Biochemist: The starting design is a nanobody against an ArnR1-like winged helix-turn-helix domain-containing protein from Metallosphaera.

The target sequence is: MTTKRRGKLEIYLDILSICAMGGKKTEIMYRANLSYDLLNKYLNDLEQNGFIVTTGNLRCLTDKGQRLLDLLVKRENVRKEVEDLEFRISMMTSRAGSLKEIEISKIN

The nanobody sequence is: QLQLVESGGGLVQAGGSMRLSCAASRNINNQIMGWHRQAPGKQRELVAKIPDGDAWMADSVKGRFTISRDNTKNTVYLQMNSLKVEDTAVYYCAAFGQLEIGGYWGQGTQVTVSS

Computed backbone of the complex, before any changes:
Amino acid sequence: MTTKRRGKLEIYLDILSICAMGGKKTEIMYRANLSYDLLNKYLNDLEQNGFIVTTGNLRCLTDKGQRLLDLLVKRENVRKEVEDLEFRISMMTSRAGSLKEIEISKIN
Amino acid sequence: QLQLVESGGGLVQAGGSMRLSCAASRNINNQIMGWHRQAPGKQRELVAKIPDGDAWMADSVKGRFTISRDNTKNTVYLQMNSLKVEDTAVYYCAAFGQLEIGGYWGQGTQVTVSS
Repeated sequence: MTTKRRGKLEIYLDILSICAMGGKKTEIMYRANLSYDLLNKYLNDLEQNGFIVTTGNLRCLTDKGQRLLDLLVKRENVRKEVEDLEFRISMMTSRAGSLKEIEISKIN
Repeated sequence: QLQLVESGGGLVQAGGSMRLSCAASRNINNQIMGWHRQAPGKQRELVAKIPDGDAWMADSVKGRFTISRDNTKNTVYLQMNSLKVEDTAVYYCAAFGQLEIGGYWGQGTQVTVSS
């Protein structure tokens, strides 16, 4: 088990992505890697705030839920860009990174 | 980037039939494909989806609508029979995959069922 845990918004992203095409509760639990209790807490929060609705046995996005998903996708893309920049900066500011940066440059 | 383009919408009398098509710009084999609809003043609702396995249909359209896919043509269809006035909506094609963040939506095609 990794020591890095998802924050609330990352869990919302996972759940809402599954709900975009309708998600059964068990499917969401498995695909979003959530315990039963935590799943119920998040589903209740999302439904009470109007982001999902239950249609039959599926949890589906509302219009509000789709707008939130769009924002979370954008946020995740920006987060990945920041992580890439941080990695590149780390490579340049370490003693090993400076040597590797020069070597990669000369190959091109 | 996957682009989806719906076609086949228009005006039809109640009791009539209509077939919607959704053309994808690339391979759809790994996508869950589906149709949503949004009537004026209502929330968007899932109407039908077709993953790699069995198709799913909303109770409100079960027995009247049929979803199918042709992966060789990168196309998904929605056959709508016994149309009712309450089926009037903009119909959107959508694609979602497990390996991609978010999903893809078409621009929608209007279906109007007159009495």

How does it sit on the target?

Structural biologist: It has no reliable placement, so its contacts are unknown. Nothing here is measured: structures and effects on binding are all computed. Numbering runs sequentially along each chain, without an antibody scheme.

Biochemist: Call the best design so far the reference, with each variant built on it and compared with it. What about the binder substitutions W56Y/F96L?

Structural biologist: They shrink aromatic residues in the binding loops CDR2 and CDR3. The predicted effect is negative. The variant's placement is also uncertain, so contacts offer no explanation.

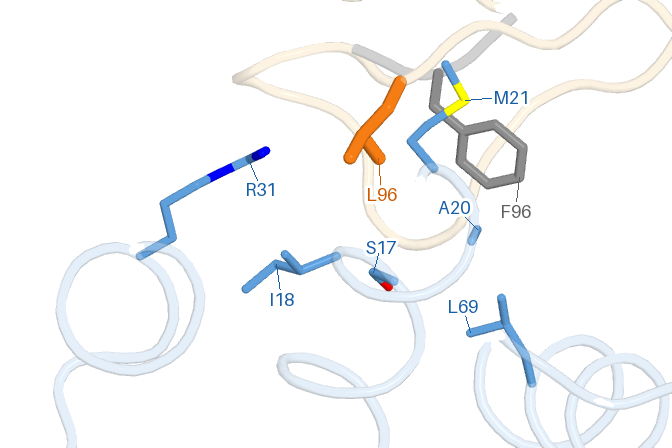
F96L with target S17, I18, A20, M21, R31 and L69; close-ups show old side chains in gray, new ones in orange and target residues in blue. Only one of the repeated predictions is pictured each time, with dashes for its possible hydrogen bonds; a bond that most other predictions lack is treated as absent in the text.

Biochemist: And F96L/G102W/G103I?

Structural biologist: Besides trimming position 96, this replaces two flexible CDR3 glycines with bulky hydrophobic residues. The calculation disfavors it, and no dependable interface emerges to show why.

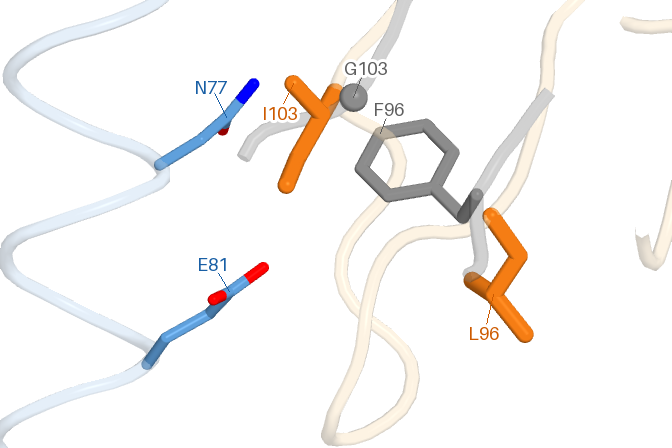
F96L/G103I with target N77 and E81, the old binder overlaid on the new pose.

Biochemist: What does M33L/A94V do?

Structural biologist: It puts branched aliphatic side chains into CDR1 and CDR3. Although the chemistry is conservative, the predicted effect is negative, and the pose stays unresolved.

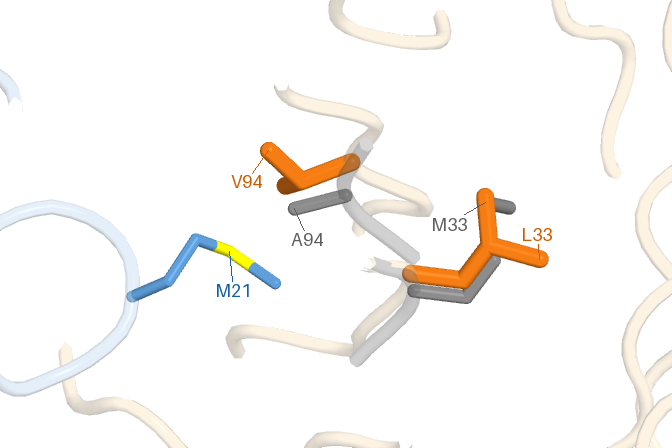
M33L/A94V with target M21.

Biochemist: How about A94Q/G102L?

Structural biologist: Two small CDR3 residues grow, one into a polar amide and one into a hydrophobe. This is disfavored by the calculation, with no trustworthy contacts to interpret.

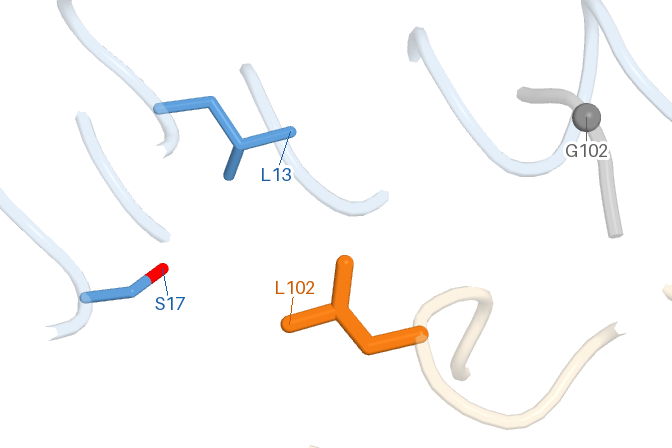
G102L with target L13 and S17, the old binder overlaid on the new pose.

Biochemist: And two tyrosines, M33Y/F96Y?

Structural biologist: CDR1 gains an aromatic ring, and the ring at 96 gains a hydroxyl. The predicted effect is negative. Whether either tyrosine reaches the target is unclear.

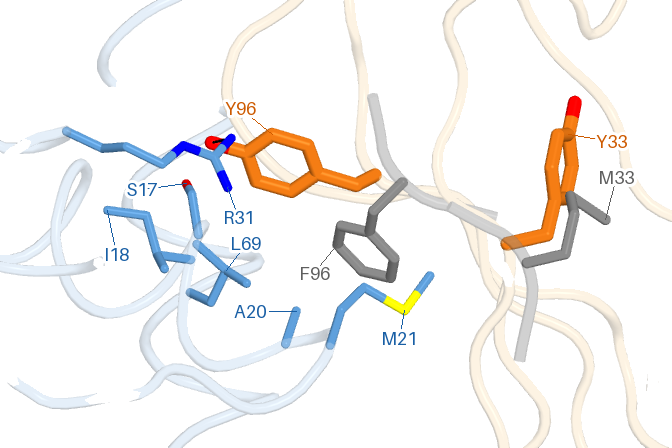
M33Y/F96Y with target S17, I18, A20, M21, R31 and L69.

Biochemist: What happens with Q98L/G102W/G103I?

Structural biologist: CDR3 becomes much more hydrophobic, and the calculation disfavors the variant. Adding nonpolar surface is apparently not enough to settle the binder on a site.

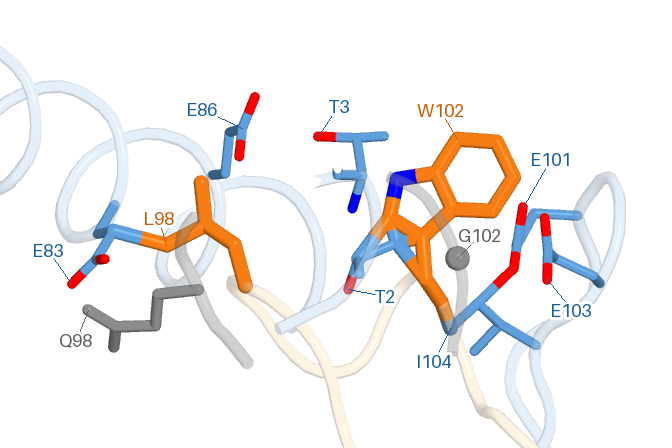
Q98L/G102W with target residues including E83, E86, E101 and I104, the old binder overlaid on the new pose.

Biochemist: And I32Y/E100G?

Structural biologist: An aliphatic CDR1 residue turns aromatic, while CDR3 trades a charge for flexibility. The predicted effect is negative, for reasons the uncertain pose cannot reveal.

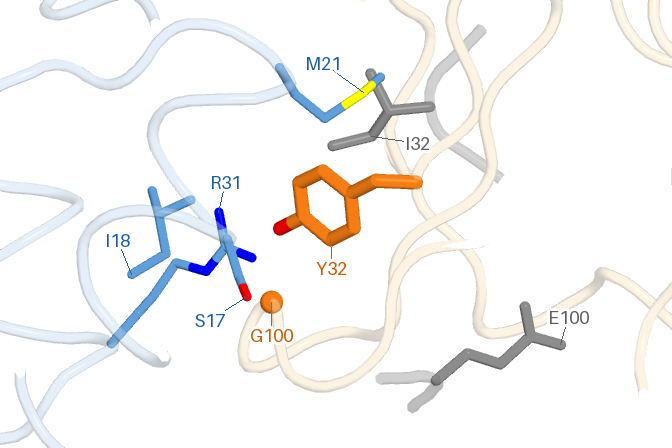
I32Y/E100G with target S17, I18, M21 and R31.

Biochemist: What of I32P/A94V?

Structural biologist: Proline restricts the CDR1 backbone, and valine adds bulk at the base of CDR3. The pair is disfavored by the calculation, again without a credible placement.

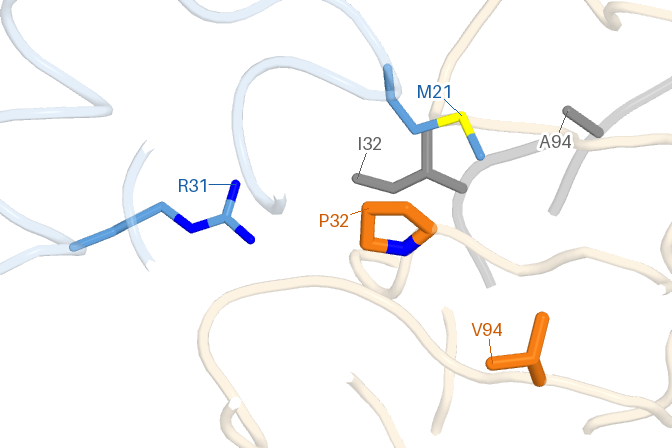
I32P/A94V with target M21 and R31.

Biochemist: How does N29R/L99S fare?

Structural biologist: It adds a positive charge to CDR1 and makes CDR3 more polar. The predicted effect is about neutral. The pose remains undefined, and the starting design is still the reference.

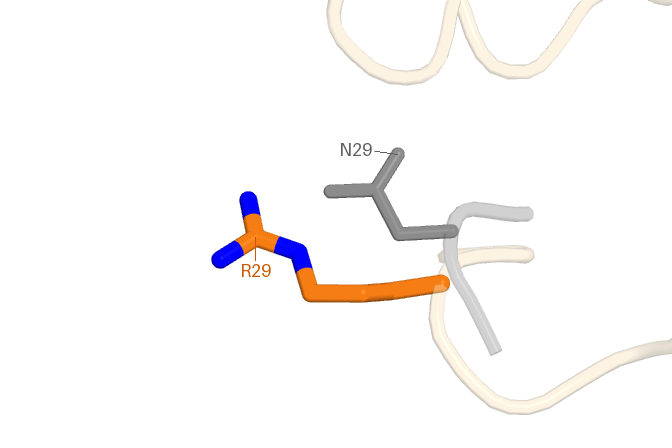
N29R, with no target residue near enough to draw.

Biochemist: And M33Y/K49V?

Structural biologist: The CDR1 tyrosine now accompanies the loss of a long, charged side chain in CDR2. The calculation disfavors this, and there are no firm contacts to account for it.

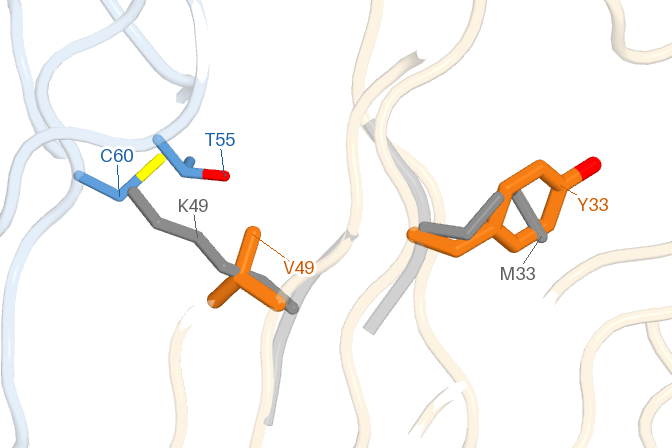
M33Y/K49V with target T55 and C60, the old binder overlaid on the new pose.

Biochemist: What about P51E/Q98G?

Structural biologist: A CDR2 proline becomes acidic and a CDR3 glutamine loses its side chain; neither has a known partner beforehand. The predicted effect is positive, making this the reference. The binder now has a defined pose, yet neither E51 nor G98 touches the target consistently. Freer loop backbones might help indirectly, but direct contacts do not explain the gain.

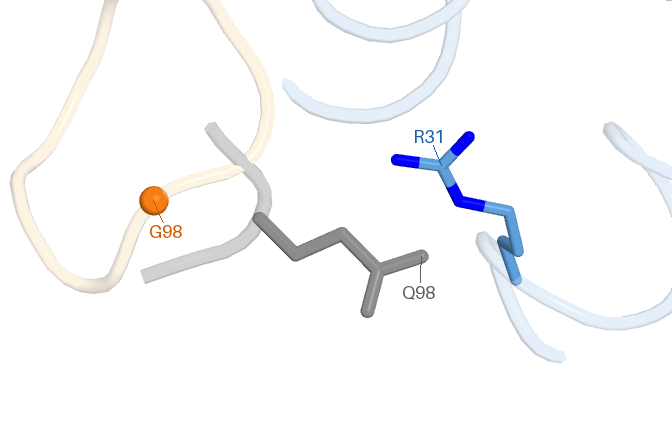
Q98G with target R31.

Biochemist: From there, what does F96L/G103I do?

Structural biologist: In the reference, binder F96 rests against target A20, M21 and L69, while G103 has no lasting contact. The variant is favored by the calculation, and both substitutions carry forward.

The pose shifts. L96 meets target S17, I18 and M21, and I103 lies against target S17 and L69, its backbone hydrogen bonding to S17. Binder I32 reaches target R31, and binder Y104 hydrogen bonds to target K80. Meanwhile, binder R44, W56 and I101 lose contacts with target D63, L58 and K80, respectively. Two aliphatic side chains may cover this helical surface better than one ring. Both also appear in a disfavored variant of the starting design, so context seems to matter.

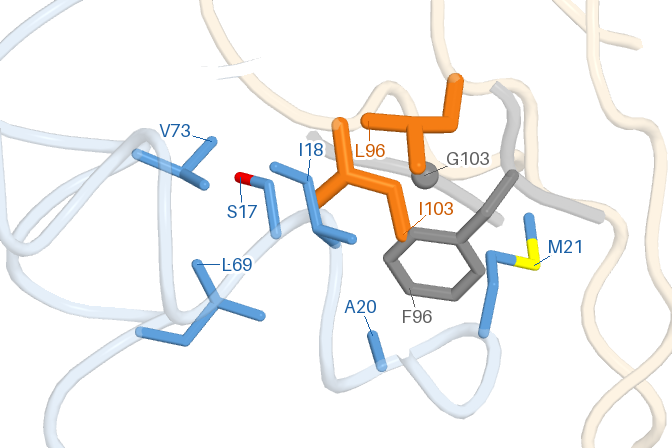
F96L/G103I with target S17, I18, A20, M21, L69 and V73.

Biochemist: And I32D/I101D?

Structural biologist: Binder I32, in CDR1, touches target M21 and R31, and binder I101, in CDR3, touches target L13 and E76. The predicted effect is strongly negative, and the binder can no longer be placed reliably. Aspartate is short and costly to remove from water, so it probably cannot replace this packing, even near an arginine. Target E76 might also repel D101.

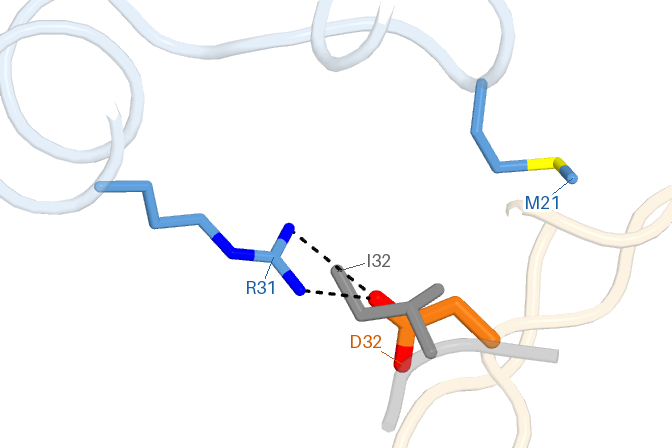
I32D with target M21 and R31.

Biochemist: What happens with G97N/G98L/G102W?

Structural biologist: Of these CDR3 glycines, G97 and G98 have no stable partner, and G102 only grazes target L13, D14 and S17. The calculation strongly favors the variant, which becomes the reference.

L98 leans on target R31, W102 spreads over target V73, E76 and N77, and N97 makes no persistent contact. Binder R44 recovers its backbone hydrogen bond to target D63, and binder W56 returns to target L58. Binder I101 exchanges target L13 for I18, while I32 leaves target R31 and I103 loses its hydrogen bond to target S17. The likely gain is added packing, since leucine can lie along an arginine's aliphatic stem and tryptophan offers a broad face to a helix. Replacing glycines may also steady the loop, and the three contributions cannot be separated.

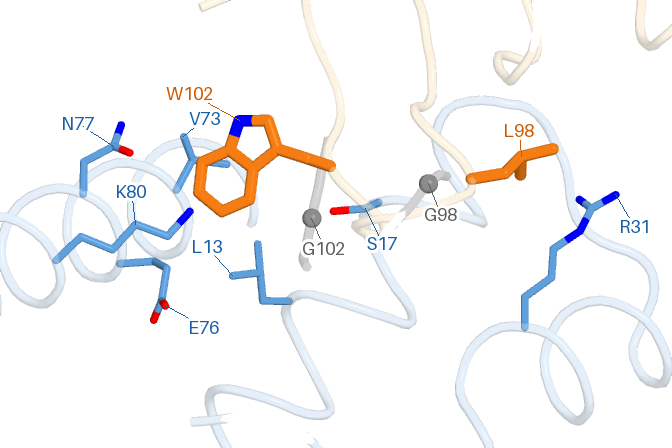
G98L/G102W with target L13, S17, R31, V73, E76, N77 and K80.

Biochemist: How about I32V/L96F?

Structural biologist: Binder I32 sits against target M21, and L96 against target S17, I18 and M21. The predicted effect is negative. V32 and F96 keep those same partners, so the contacts alone give no reason. A shorter side chain or a rigid ring may fit less snugly around M21.

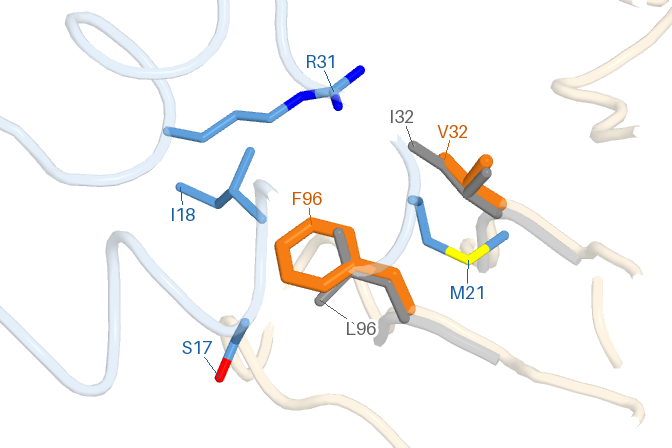
I32V/L96F with target S17, I18, M21 and R31.

Biochemist: And G34D/L98E?

Structural biologist: Binder G34, in CDR1, just brushes target M21, and L98 contacts target R31. This variant is heavily disfavored by the calculation, and its pose becomes uncertain. Glutamate might seem a natural partner for arginine, but it may sacrifice useful nonpolar packing. Alternatively, aspartate may force bulk and charge against M21.

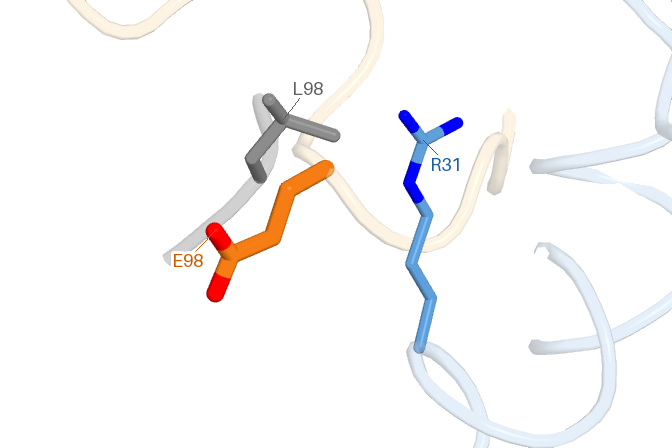
L98E with target R31, the variant overlaid on the earlier design's pose.

Biochemist: What do two prolines, A94P/E100P, do?

Structural biologist: In CDR3, A94 has only a glancing contact with target M21, and E100 has no regular partner. The predicted effect is positive, so this becomes the reference.

P94 now packs against M21, while P100 still lacks a steady contact. In the binder framework, Q43 gains a hydrogen bond to the backbone of target D63, and R44 meets target Q66. Binder I101 gives up target R31, and I103 gives up target M21. Closer packing at 94 and a stiffer loop are both plausible reasons.

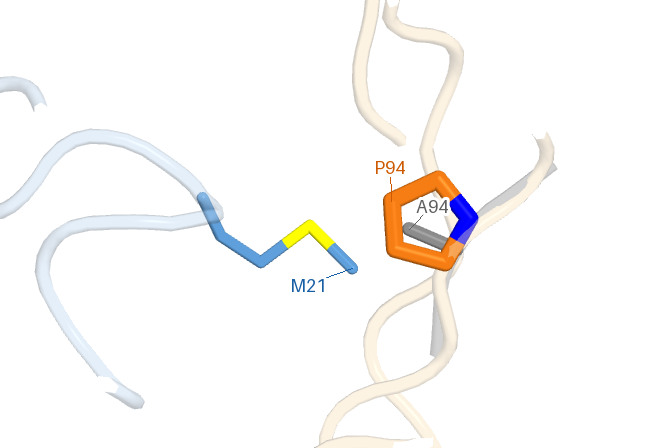
A94P with target M21.

Biochemist: And I32V/I103F?

Structural biologist: Binder I32 touches target M21, and I103 lies on target S17, A20 and L69. The calculation disfavors this by a large margin. V32 retains M21, and F103 adds M21 to the existing partners, but binder W105 loses target A20. The ring may crowd its neighbor, although valine could share the blame, since both variants containing I32V are disfavored.

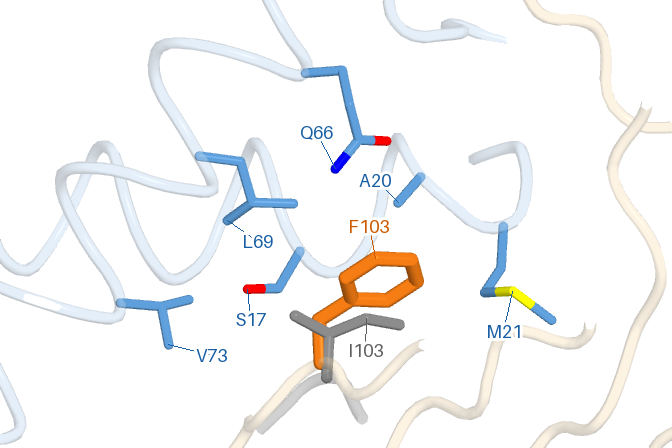
I103F with target S17, A20, M21, Q66, L69 and V73.

Biochemist: Which design comes out best overall?

Structural biologist: The one carrying P51E/A94P/F96L/G97N/Q98L/E100P/G102W/G103I. The calculation favors it far above the start, and its interface is predicted with confidence.

Its sequence is: QLQLVESGGGLVQAGGSMRLSCAASRNINNQIMGWHRQAPGKQRELVAKIEDGDAWMADSVKGRFTISRDNTKNTVYLQMNSLKVEDTAVYYCPALNLLPIWIYWGQGTQVTVSS

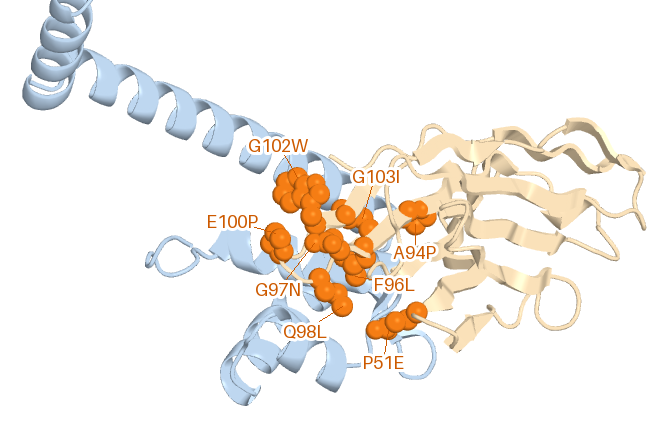
The whole final complex, with the target pale blue, the binder pale orange and side chains that differ from the start as orange spheres.

Biochemist: So what does this target want from a binder?

Structural biologist: The predictions favor nonpolar packing around the target helix bearing S17, I18, A20 and M21. M21 is the hub, contacted by binder I32, L46, K49, P94 and L96. Aliphatic side chains extend the patch, with binder I101 on target D14, I18 and A32, and I103 on target S17, A20 and L69. Large aromatics suit the flanks: binder W102 covers target V73, E76 and N77, W105 covers target A20 and Q66, and W56 meets target L58.

Polar groups complete the modelled interface. Binder H36 hydrogen bonds to the target backbone at A20, K49 at M21 and G22, and Q43 at D63, which also bonds to the backbone of binder R44. Target R31 takes both a salt bridge from binder E51 and packing from L98.

The predictions argue against acidic pairs at binder 32 and 101 or at 34 and 98, and against valine at 32 combined with phenylalanine at 96 or 103. Because the substitutions come in groups, these preferences belong to combinations. What is favored is a hydrophobic, probably stiffer CDR3 in a binder that already has a defined pose; similar bulk added to the starting design is disfavored.